# Designing a minibinder for a hemerythrin domain protein

The target was the hemerythrin HHE cation binding domain-containing protein from Hyphomicrobiales.

Target sequence: MSDAPPIDPALRLGSRAHLPDDLLALLRKYPREVWPEHENLGELAKFWLARHDMFRELCAILAKSAEDLREGRIDPAEFRGFFAPRMRFFLHQLNGHHQIEDHAYFPAFMAAEASLTRGFEILENDHEIIHGDLVRMGEAGNALVESLSQDRDAQMRSAETMSGELTGFLTGLHRHLADEEDIIVPLILDRTEEKLGVK

Starting minibinder: MSFFKFLFDLMESDDDDGKALKSYLDEMHSRDDLTLEEIMNTNRVSFVVIRIYVAHKFGDKKREREFRRELKELIKELR

Co-folded model of the target and the binder:
Amino acid sequence: MSDAPPIDPALRLGSRAHLPDDLLALLRKYPREVWPEHENLGELAKFWLARHDMFRELCAILAKSAEDLREGRIDPAEFRGFFAPRMRFFLHQLNGHHQIEDHAYFPAFMAAEASLTRGFEILENDHEIIHGDLVRMGEAGNALVESLSQDRDAQMRSAETMSGELTGFLTGLHRHLADEEDIIVPLILDRTEEKLGVK
Amino acid sequence: MSFFKFLFDLMESDDDDGKALKSYLDEMHSRDDLTLEEIMNTNRVSFVVIRIYVAHKFGDKKREREFRRELKELIKELR
């Protein structure tokens, strides 16, 4: 929205290919290949990474199910039973996940490591962009569910819109979640969850 | 099996804790006016479900039963 902190346009979600190198010093110390067996990968980090994997998986599953409807691979009643509860889960859980990060986790991380403050500001701005996307996807999902009581052409158009929205969103979600992991997991490995105050 | 598939299998099961979980999340997800506290409570519920999943995945039946009881108790507290 108009009152978000200013972010370099090149670093906005949708424009950036990677974070600035100065935000990734801890990633170079703790590259992704050492994460699974590192003694400081605690229960919070594992839970948090598992939720990130869930969001990637569920977004892809929802996009595929909309495509299956468009292609006639699933009948409308079967699709409604599969899609509606999973889409509702996705929208609410991802929005809530980011609210918890903005309110609880990111403040704790910024308090522990001031040099990463700009990185958390970039990620918070990503959350604002993602929230707008989730509102639009919620509207497209409602239209798709409504179309299931309409003719086949309406169903195909709504399914195409929904699949396109989810597929495009997933590209941005991959970027956001990867950058977030690349800042946060190395910080946790370096300091521990206990010392960061997030256990 | 992924955490997501485990979660939805649990919610679709006939188990008491699965039914409680589904009923709770269906109610929370039917609203667009959740407070931050309500959102944090759904995160507390999700955390317990992950503990169930991990215990299940590694065959720790004692911890799995303990966490399933914890899940039911937490949902009772939150309703």
């Amino acid at each position: 929205m108009s009152d978000a902190p200013p972010i370099d346009p090149a670093l906005r979600l949708g424009s950036r290919a990677h974070l600035p190198d100065d935000l990734l010093a801890l990633l170079r110390k703790y590259p992704r290949e050492v994460w699974p067996e590192h003694e400081n990968l605690g229960e919070l980090a594992k839970f948090w990474l598992a939720r990130h994997d869930m969001f990637r998986e569920l977004c892809a599953i929802l996009a595929k199910s909309a495509e299956d409807l468009r292609e006639g691979r699933i009948d409308p009643a079967e699709f409604r039973g599969f899609f509606a509860p999973r889409m509702r889960f996705f929208l609410h859980q991802l929005n809530g996940h980011h609210q918890i990060e903005d309110h609880a986790y990111f403040p704790a991380f910024m308090a522990a490591e001031a040099s990463l403050t700009r990185g958390f500001e970039i990620l918070e701005n990503d959350h604002e962009i993602i929230h707008g996307d989730l509102v639009r996807m919620g509207e497209a999902g409602n239209a798709l569910v409504e179309s299931l009581s309409q003719d086949r052409d309406a169903q195909m158009r709504s399914a195409e819109t929904m699949s396109g929205e989810l597929t495009g969103f997933l590209t941005g979600l991959h970027r956001h979640l990867a950058d977030e992991e690349d800042i946060i997991v190395p910080l946790i490995l370096d300091r521990t969850e206990e010392k960061l105050g997030v256990k | 099996m992924s955490f997501f598939k485990f979660l939805f299998d649990l919610m679709e099961s006939d188990d008491d804790d699965g039914k409680a979980l589904k009923s709770y999340l269906d109610e929370m997800h039917s609203r667009d006016d959740l407070t931050l506290e309500e959102i944090m409570n759904t995160n507390r519920v999700s955390f317990v479900v992950i503990r169930i999943y991990v215990a299940h995945k590694f065959g720790d039946k004692k911890r799995e039963r303990e966490f399933r009881r914890e899940l039911k108790e937490l949902i009772k507290e939150l309703r």

All structures and binding outcomes here were predicted by a computer model, not measured.

## Helix 1 and the surface around target Phe89

The first variant, Phe8→Tyr/Glu12→Phe, scored far below the starting design, which served as the initial reference. On binder helix 1, Phe8 had rested against target Arg86 and Phe89, while Glu12 formed a salt bridge with that arginine. The variant could not be placed reliably on the target. Adding a hydroxyl to a packed ring and removing a complementary charge were both plausible costs.

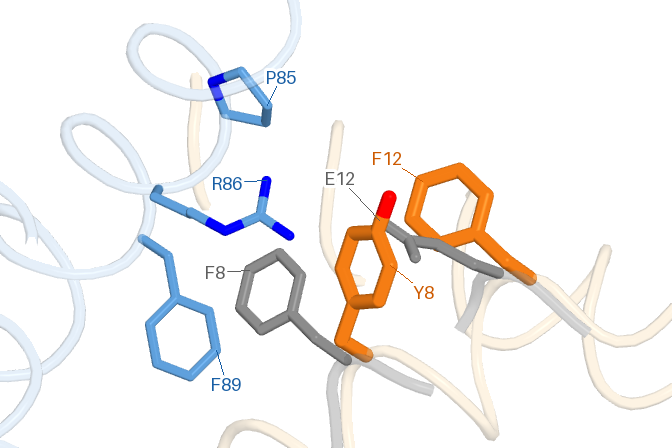
Phe8→Tyr/Glu12→Phe overlaid on the reference pose, with old side chains in gray, new ones in orange, and target Pro85, Arg86 and Phe89 in blue. Throughout, dashed lines are the polar contacts of just the one model drawn; the text counts only contacts that most of the models share.

With Phe4→Arg/Phe8→Arg, predicted affinity fell sharply. Binder Phe4 had nestled among target Met54, Glu57, Leu58, Ile61 and Arg86. Neither new arginine found a lasting partner, and the binder adopted a different pose. Positive charges probably suited this partly hydrophobic surface poorly, especially beside target Arg86.

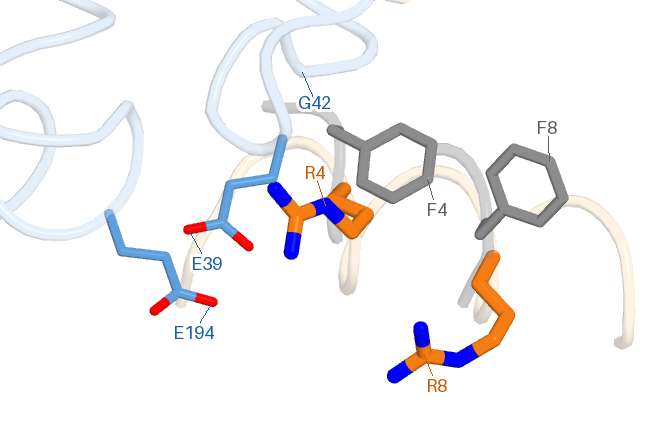
Phe4→Arg/Phe8→Arg, with the reference binder overlaid on the new pose near target Glu39, Gly42 and Glu194.

Leu7→Phe/His29→Asn came out far behind in the prediction. Binder Leu7 had leaned on target Phe89. His29, on binder helix 2, had packed against target Arg88, Phe89, His92 and Gln93, making a backbone hydrogen bond with His92 and a hydrogen bond with Gln93. No dependable pose emerged, so the loss of the histidine ring and crowding at position 7 remained only possible explanations.

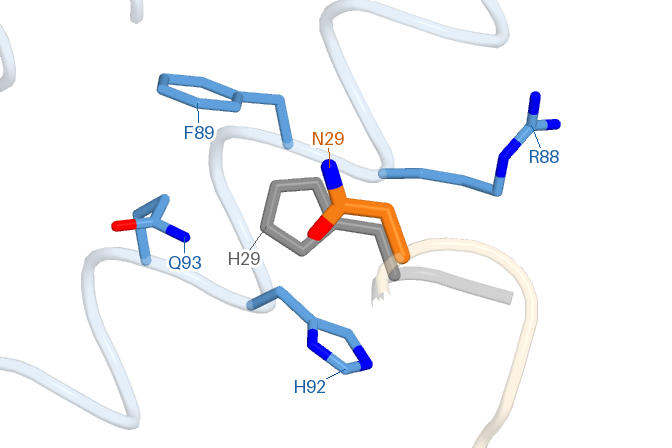
His29→Asn beside target Arg88, Phe89, His92 and Gln93.

## The polar contacts around target Arg51 and Gln93

Predicted affinity rose with Ser2→Lys/Ser46→Gln, and this variant became the reference. Near the binder's N terminus, Ser2 had hydrogen-bonded to target Glu57, which lysine only grazed. On helix 3, Gln46 kept the serine's packing against target Phe47 and added hydrogen bonds to target Arg51 and Gln93. Binder Asn43 also gained a hydrogen bond to that arginine, and binder Leu36 reached target Ile100. Glutamine's longer reach offered a likely explanation, although neither mutation was tested alone.

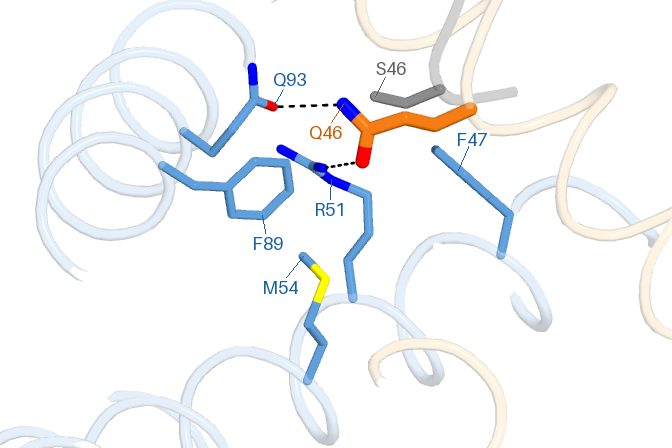
Ser46→Gln among target Phe47, Arg51, Met54, Phe89 and Gln93.

His29→Gln/Ile39→Tyr scored far below the new reference. In place of the histidine's network, Gln29 made only a backbone hydrogen bond with target Arg88. Binder Ile39 had lain against target Gly96, Gln99 and Ile100, whereas tyrosine met target His92. The pose shifted: the binder's N terminus picked up contacts with target Glu57 and Ile61, but its Leu7 and Phe8 left target Phe89 and its Glu12 salt bridge broke. A glycine lets another helix approach closely, which may have left little room for tyrosine.

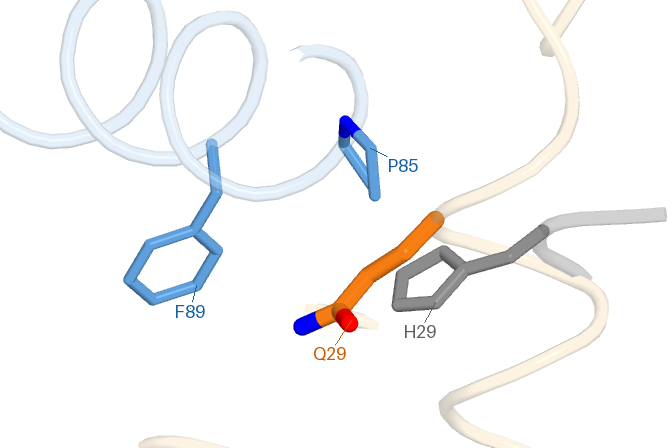
His29→Gln, with the reference binder superimposed on the new pose near target Pro85 and Phe89.

For Asn43→Arg/Gln46→Arg, predicted affinity was much lower. Both binder amides had packed against target Phe47 and hydrogen-bonded to target Arg51, and the variant had no trustworthy placement. Arginine side chains cannot accept those hydrogen bonds, and they would probably have repelled the target's own arginine.

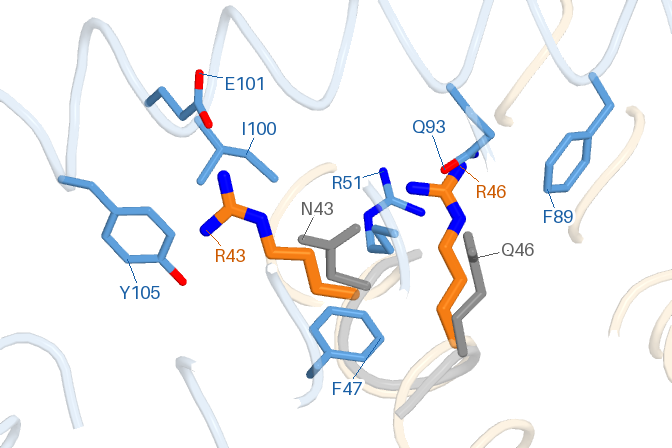
Asn43→Arg/Gln46→Arg overlaid on the reference pose, with target residues including Phe47, Arg51, Gln93 and Ile100.

## The salt bridges and the packing of helices 2 and 3

Glu12→Asp/Leu25→Val sent predicted affinity steeply down. Asp12 kept the negative charge but lost the salt bridge to target Arg86, perhaps because it was a carbon shorter. Binder Leu25 had only brushed target Phe89 and Gln93, and valine made no persistent contact. Farther away, binder Asn43 lost its hydrogen bond to target Arg51 and binder Phe47 left target Glu43, so the effect seemed to extend beyond the mutated sites.

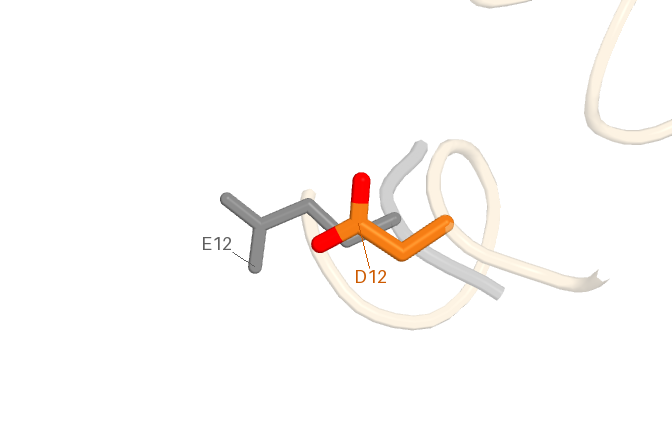
Glu12→Asp, with the reference binder overlaid on the new pose and no target residue near enough to draw.

Leu36→Lys/Arg51→Lys came out behind in the prediction. Binder Leu36 had touched target Ile100 and His103, and lysine kept only the histidine. Farther along helix 3, binder Arg51 had formed a salt bridge with target Glu43, which Lys51 did not maintain despite its charge. Arginine's longer reach and broad tip may have mattered. The binder also lost its Asn43 hydrogen bond, while its Lys2 settled against target Glu57.

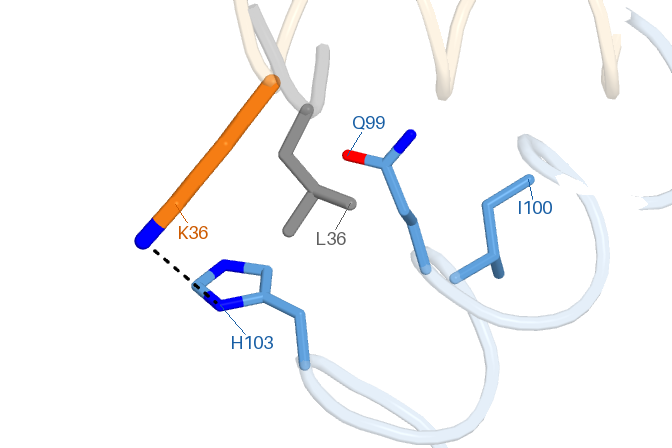
Leu36→Lys next to target Gln99, Ile100 and His103.

The variant His29→Ser/Phe47→Tyr scored far below the reference. Serine only skimmed target Arg88 and Phe89, apparently too small to fill the histidine's place. Binder Phe47 had packed against target Glu43 and Phe47, and tyrosine retained only the latter. Binder Phe4 gained a backbone hydrogen bond with target Glu57, but the Glu12 salt bridge disappeared.

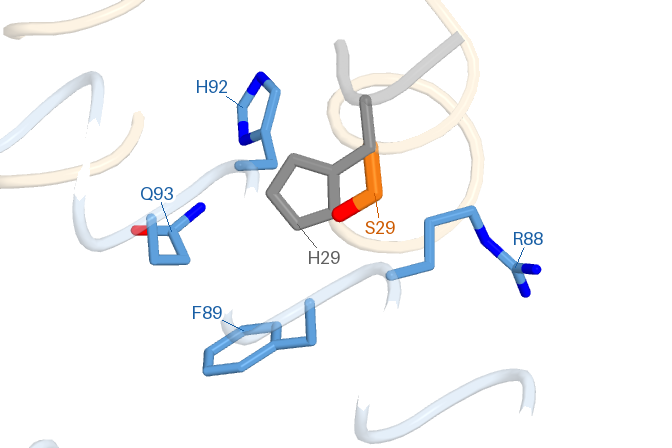
His29→Ser with target Arg88, Phe89, His92 and Gln93.

Predicted affinity fell a long way with Glu12→Trp/Phe47→Val. Tryptophan traded the salt bridge for packing against target Pro85, while valine still touched target Phe47 but no longer reached target Glu43. The missing charge, the smaller packing surface or both could have been responsible.

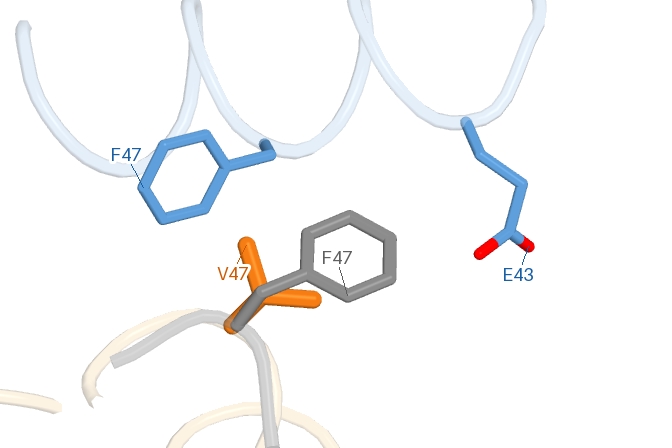
Binder Phe47→Val facing target Glu43 and Phe47.

His29→Arg/Thr42→Ile finished far behind the reference in the prediction. Binder Thr42 had made only glancing contact with target Gln93, a hydrogen-bond partner of binder His29. The model found no convincing pose for the variant. A long cation may have been a poor substitute for a compact ring beside target Arg88, though removing the threonine hydroxyl could also have contributed.

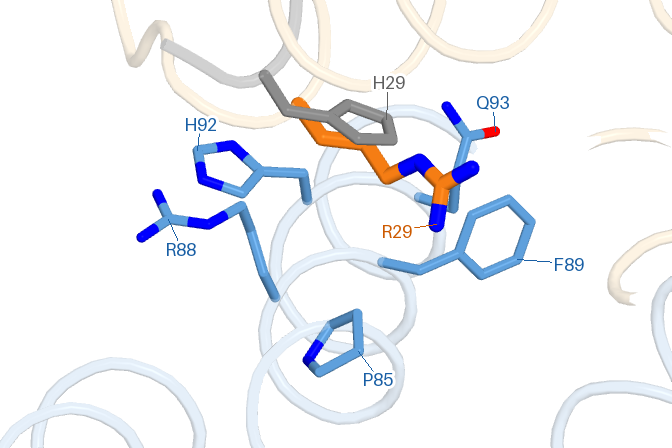
His29→Arg superimposed on the reference pose, with target Pro85, Arg88, Phe89, His92 and Gln93.

With Leu36→Phe/Arg51→Asp, predicted affinity was far lower. Phenylalanine preserved the contacts with target Ile100 and His103, and binder Lys2 gained packing against target Glu57. Asp51, however, had no stable partner. The likelier cause was therefore the charge reversal, which removed a salt bridge and put an acid near target Glu43.

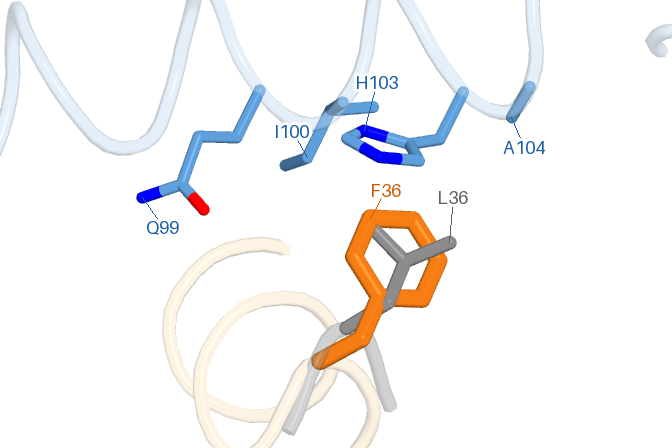
Leu36→Phe beside target Gln99, Ile100, His103 and Ala104.

## The surfaces around target Pro85, Gly96 and Phe47

Phe8→Trp/Ile39→Val scored above the reference and replaced it. Trp8 covered target Pro85, Arg86 and Phe89, as phenylalanine had in the outgoing reference, but with a broader ring system. Val39 stayed on target Gly96 and Ile100 while letting go of Gln99, and binder Phe4 gained contact with target Phe89. Either mutation might have improved the fit. The Glu12 salt bridge was lost here too, suggesting that it was not indispensable.

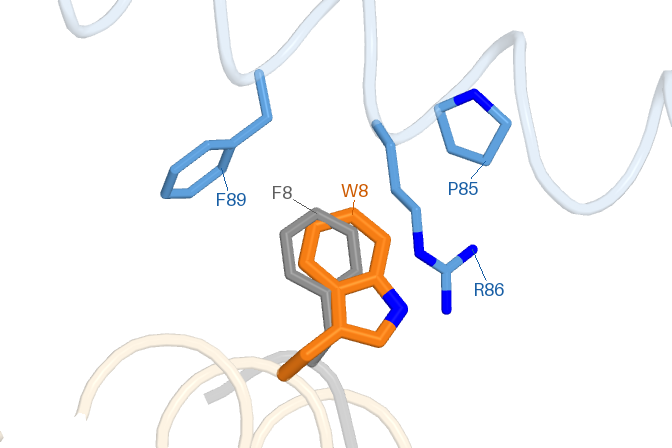
Phe8→Trp against target Pro85, Arg86 and Phe89.

At the same positions, Trp8→Gln/Val39→Trp lowered predicted affinity. Gln8 held none of the tryptophan's contacts, and in a different pose Trp39 lay against target Arg88, Phe89 and His92 instead of Gly96 and Ile100. This was consistent with a preference for a hydrophobic ring at position 8 and a compact side chain at 39.

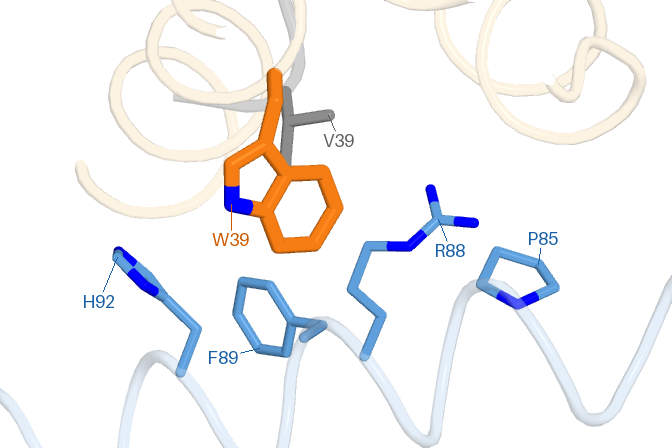
Val39→Trp, with the reference binder overlaid on the new pose near target Pro85, Arg88, Phe89 and His92.

Leu36→Pro/Ile50→Tyr came out ahead in the prediction, and both mutations were kept. Binder Leu36 had been touching target Gln99 and His103, whereas proline made no lasting contact. Ile50 had reached only target Phe47, but tyrosine spread across Lys46, Phe47 and Ala50. Binder Phe3 moved off target Met54 and onto target Phe47, and binder Arg51 added packing against target Glu43. The wider aromatic contact plausibly drove the gain, although proline, often tolerated near the start of a helix, may have played a part.

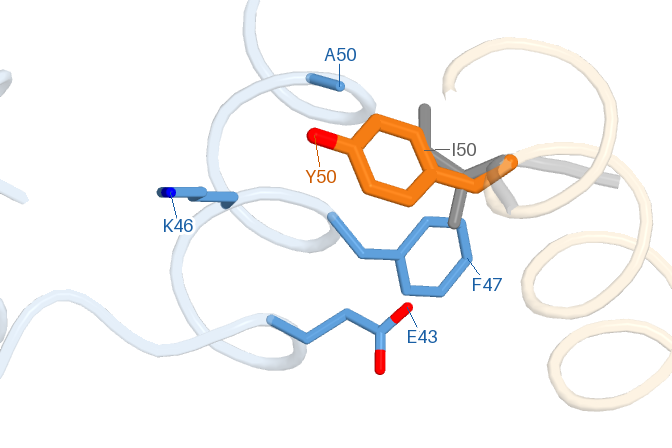
Ile50→Tyr with target Glu43, Lys46, Phe47 and Ala50.

## What this target wants from a binder

The best design overall carried Ser2→Lys/Phe8→Trp/Leu36→Pro/Ile39→Val/Ser46→Gln/Ile50→Tyr. Its predicted affinity was far higher than that of the start, and its interface was modelled with confidence.

Final sequence: MKFFKFLWDLMESDDDDGKALKSYLDEMHSRDDLTPEEVMNTNRVQFVVYRIYVAHKFGDKKREREFRRELKELIKELR

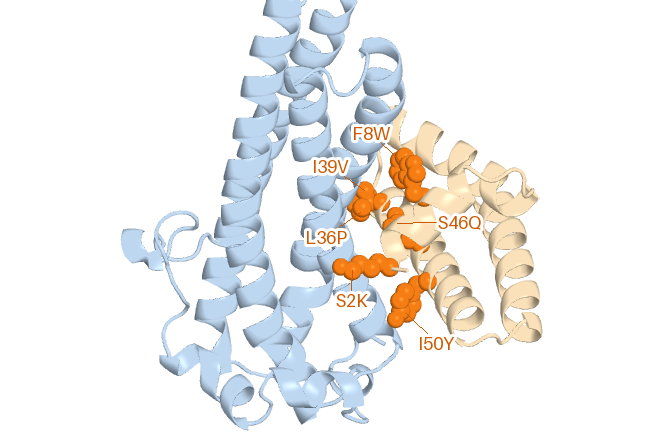
The final complex, with the target in pale blue, the binder in pale orange and side chains changed from the start as orange spheres.

Because mutations came in pairs, the preferences at single positions remained inferences. On binder helix 1, the predictions favored hydrophobic rings: Phe4 against target Met54, Leu58 and Ile61, and Trp8 over Pro85, Arg86 and Phe89. In the middle of the interface, they favored binder His29 beside target His92 and Gln93, with the neutral amides of binder Asn43 and Gln46 engaging target Arg51.

Elsewhere on helix 3, the favored design placed compact Val39 over target Gly96, aromatic Phe47 and Tyr50 against the target's Phe47, and Arg51 opposite target Glu43. Contact from binder position 36 appeared dispensable. Every variant that replaced binder Glu12 fell far behind, although its salt bridge was absent from the best design.

The predictions argued against charged or strongly polar side chains at binder positions 4 and 8, replacing His29, bulky rings at 39, arginines at 43 and 46, and shortening or reversing the positive side chain at 51.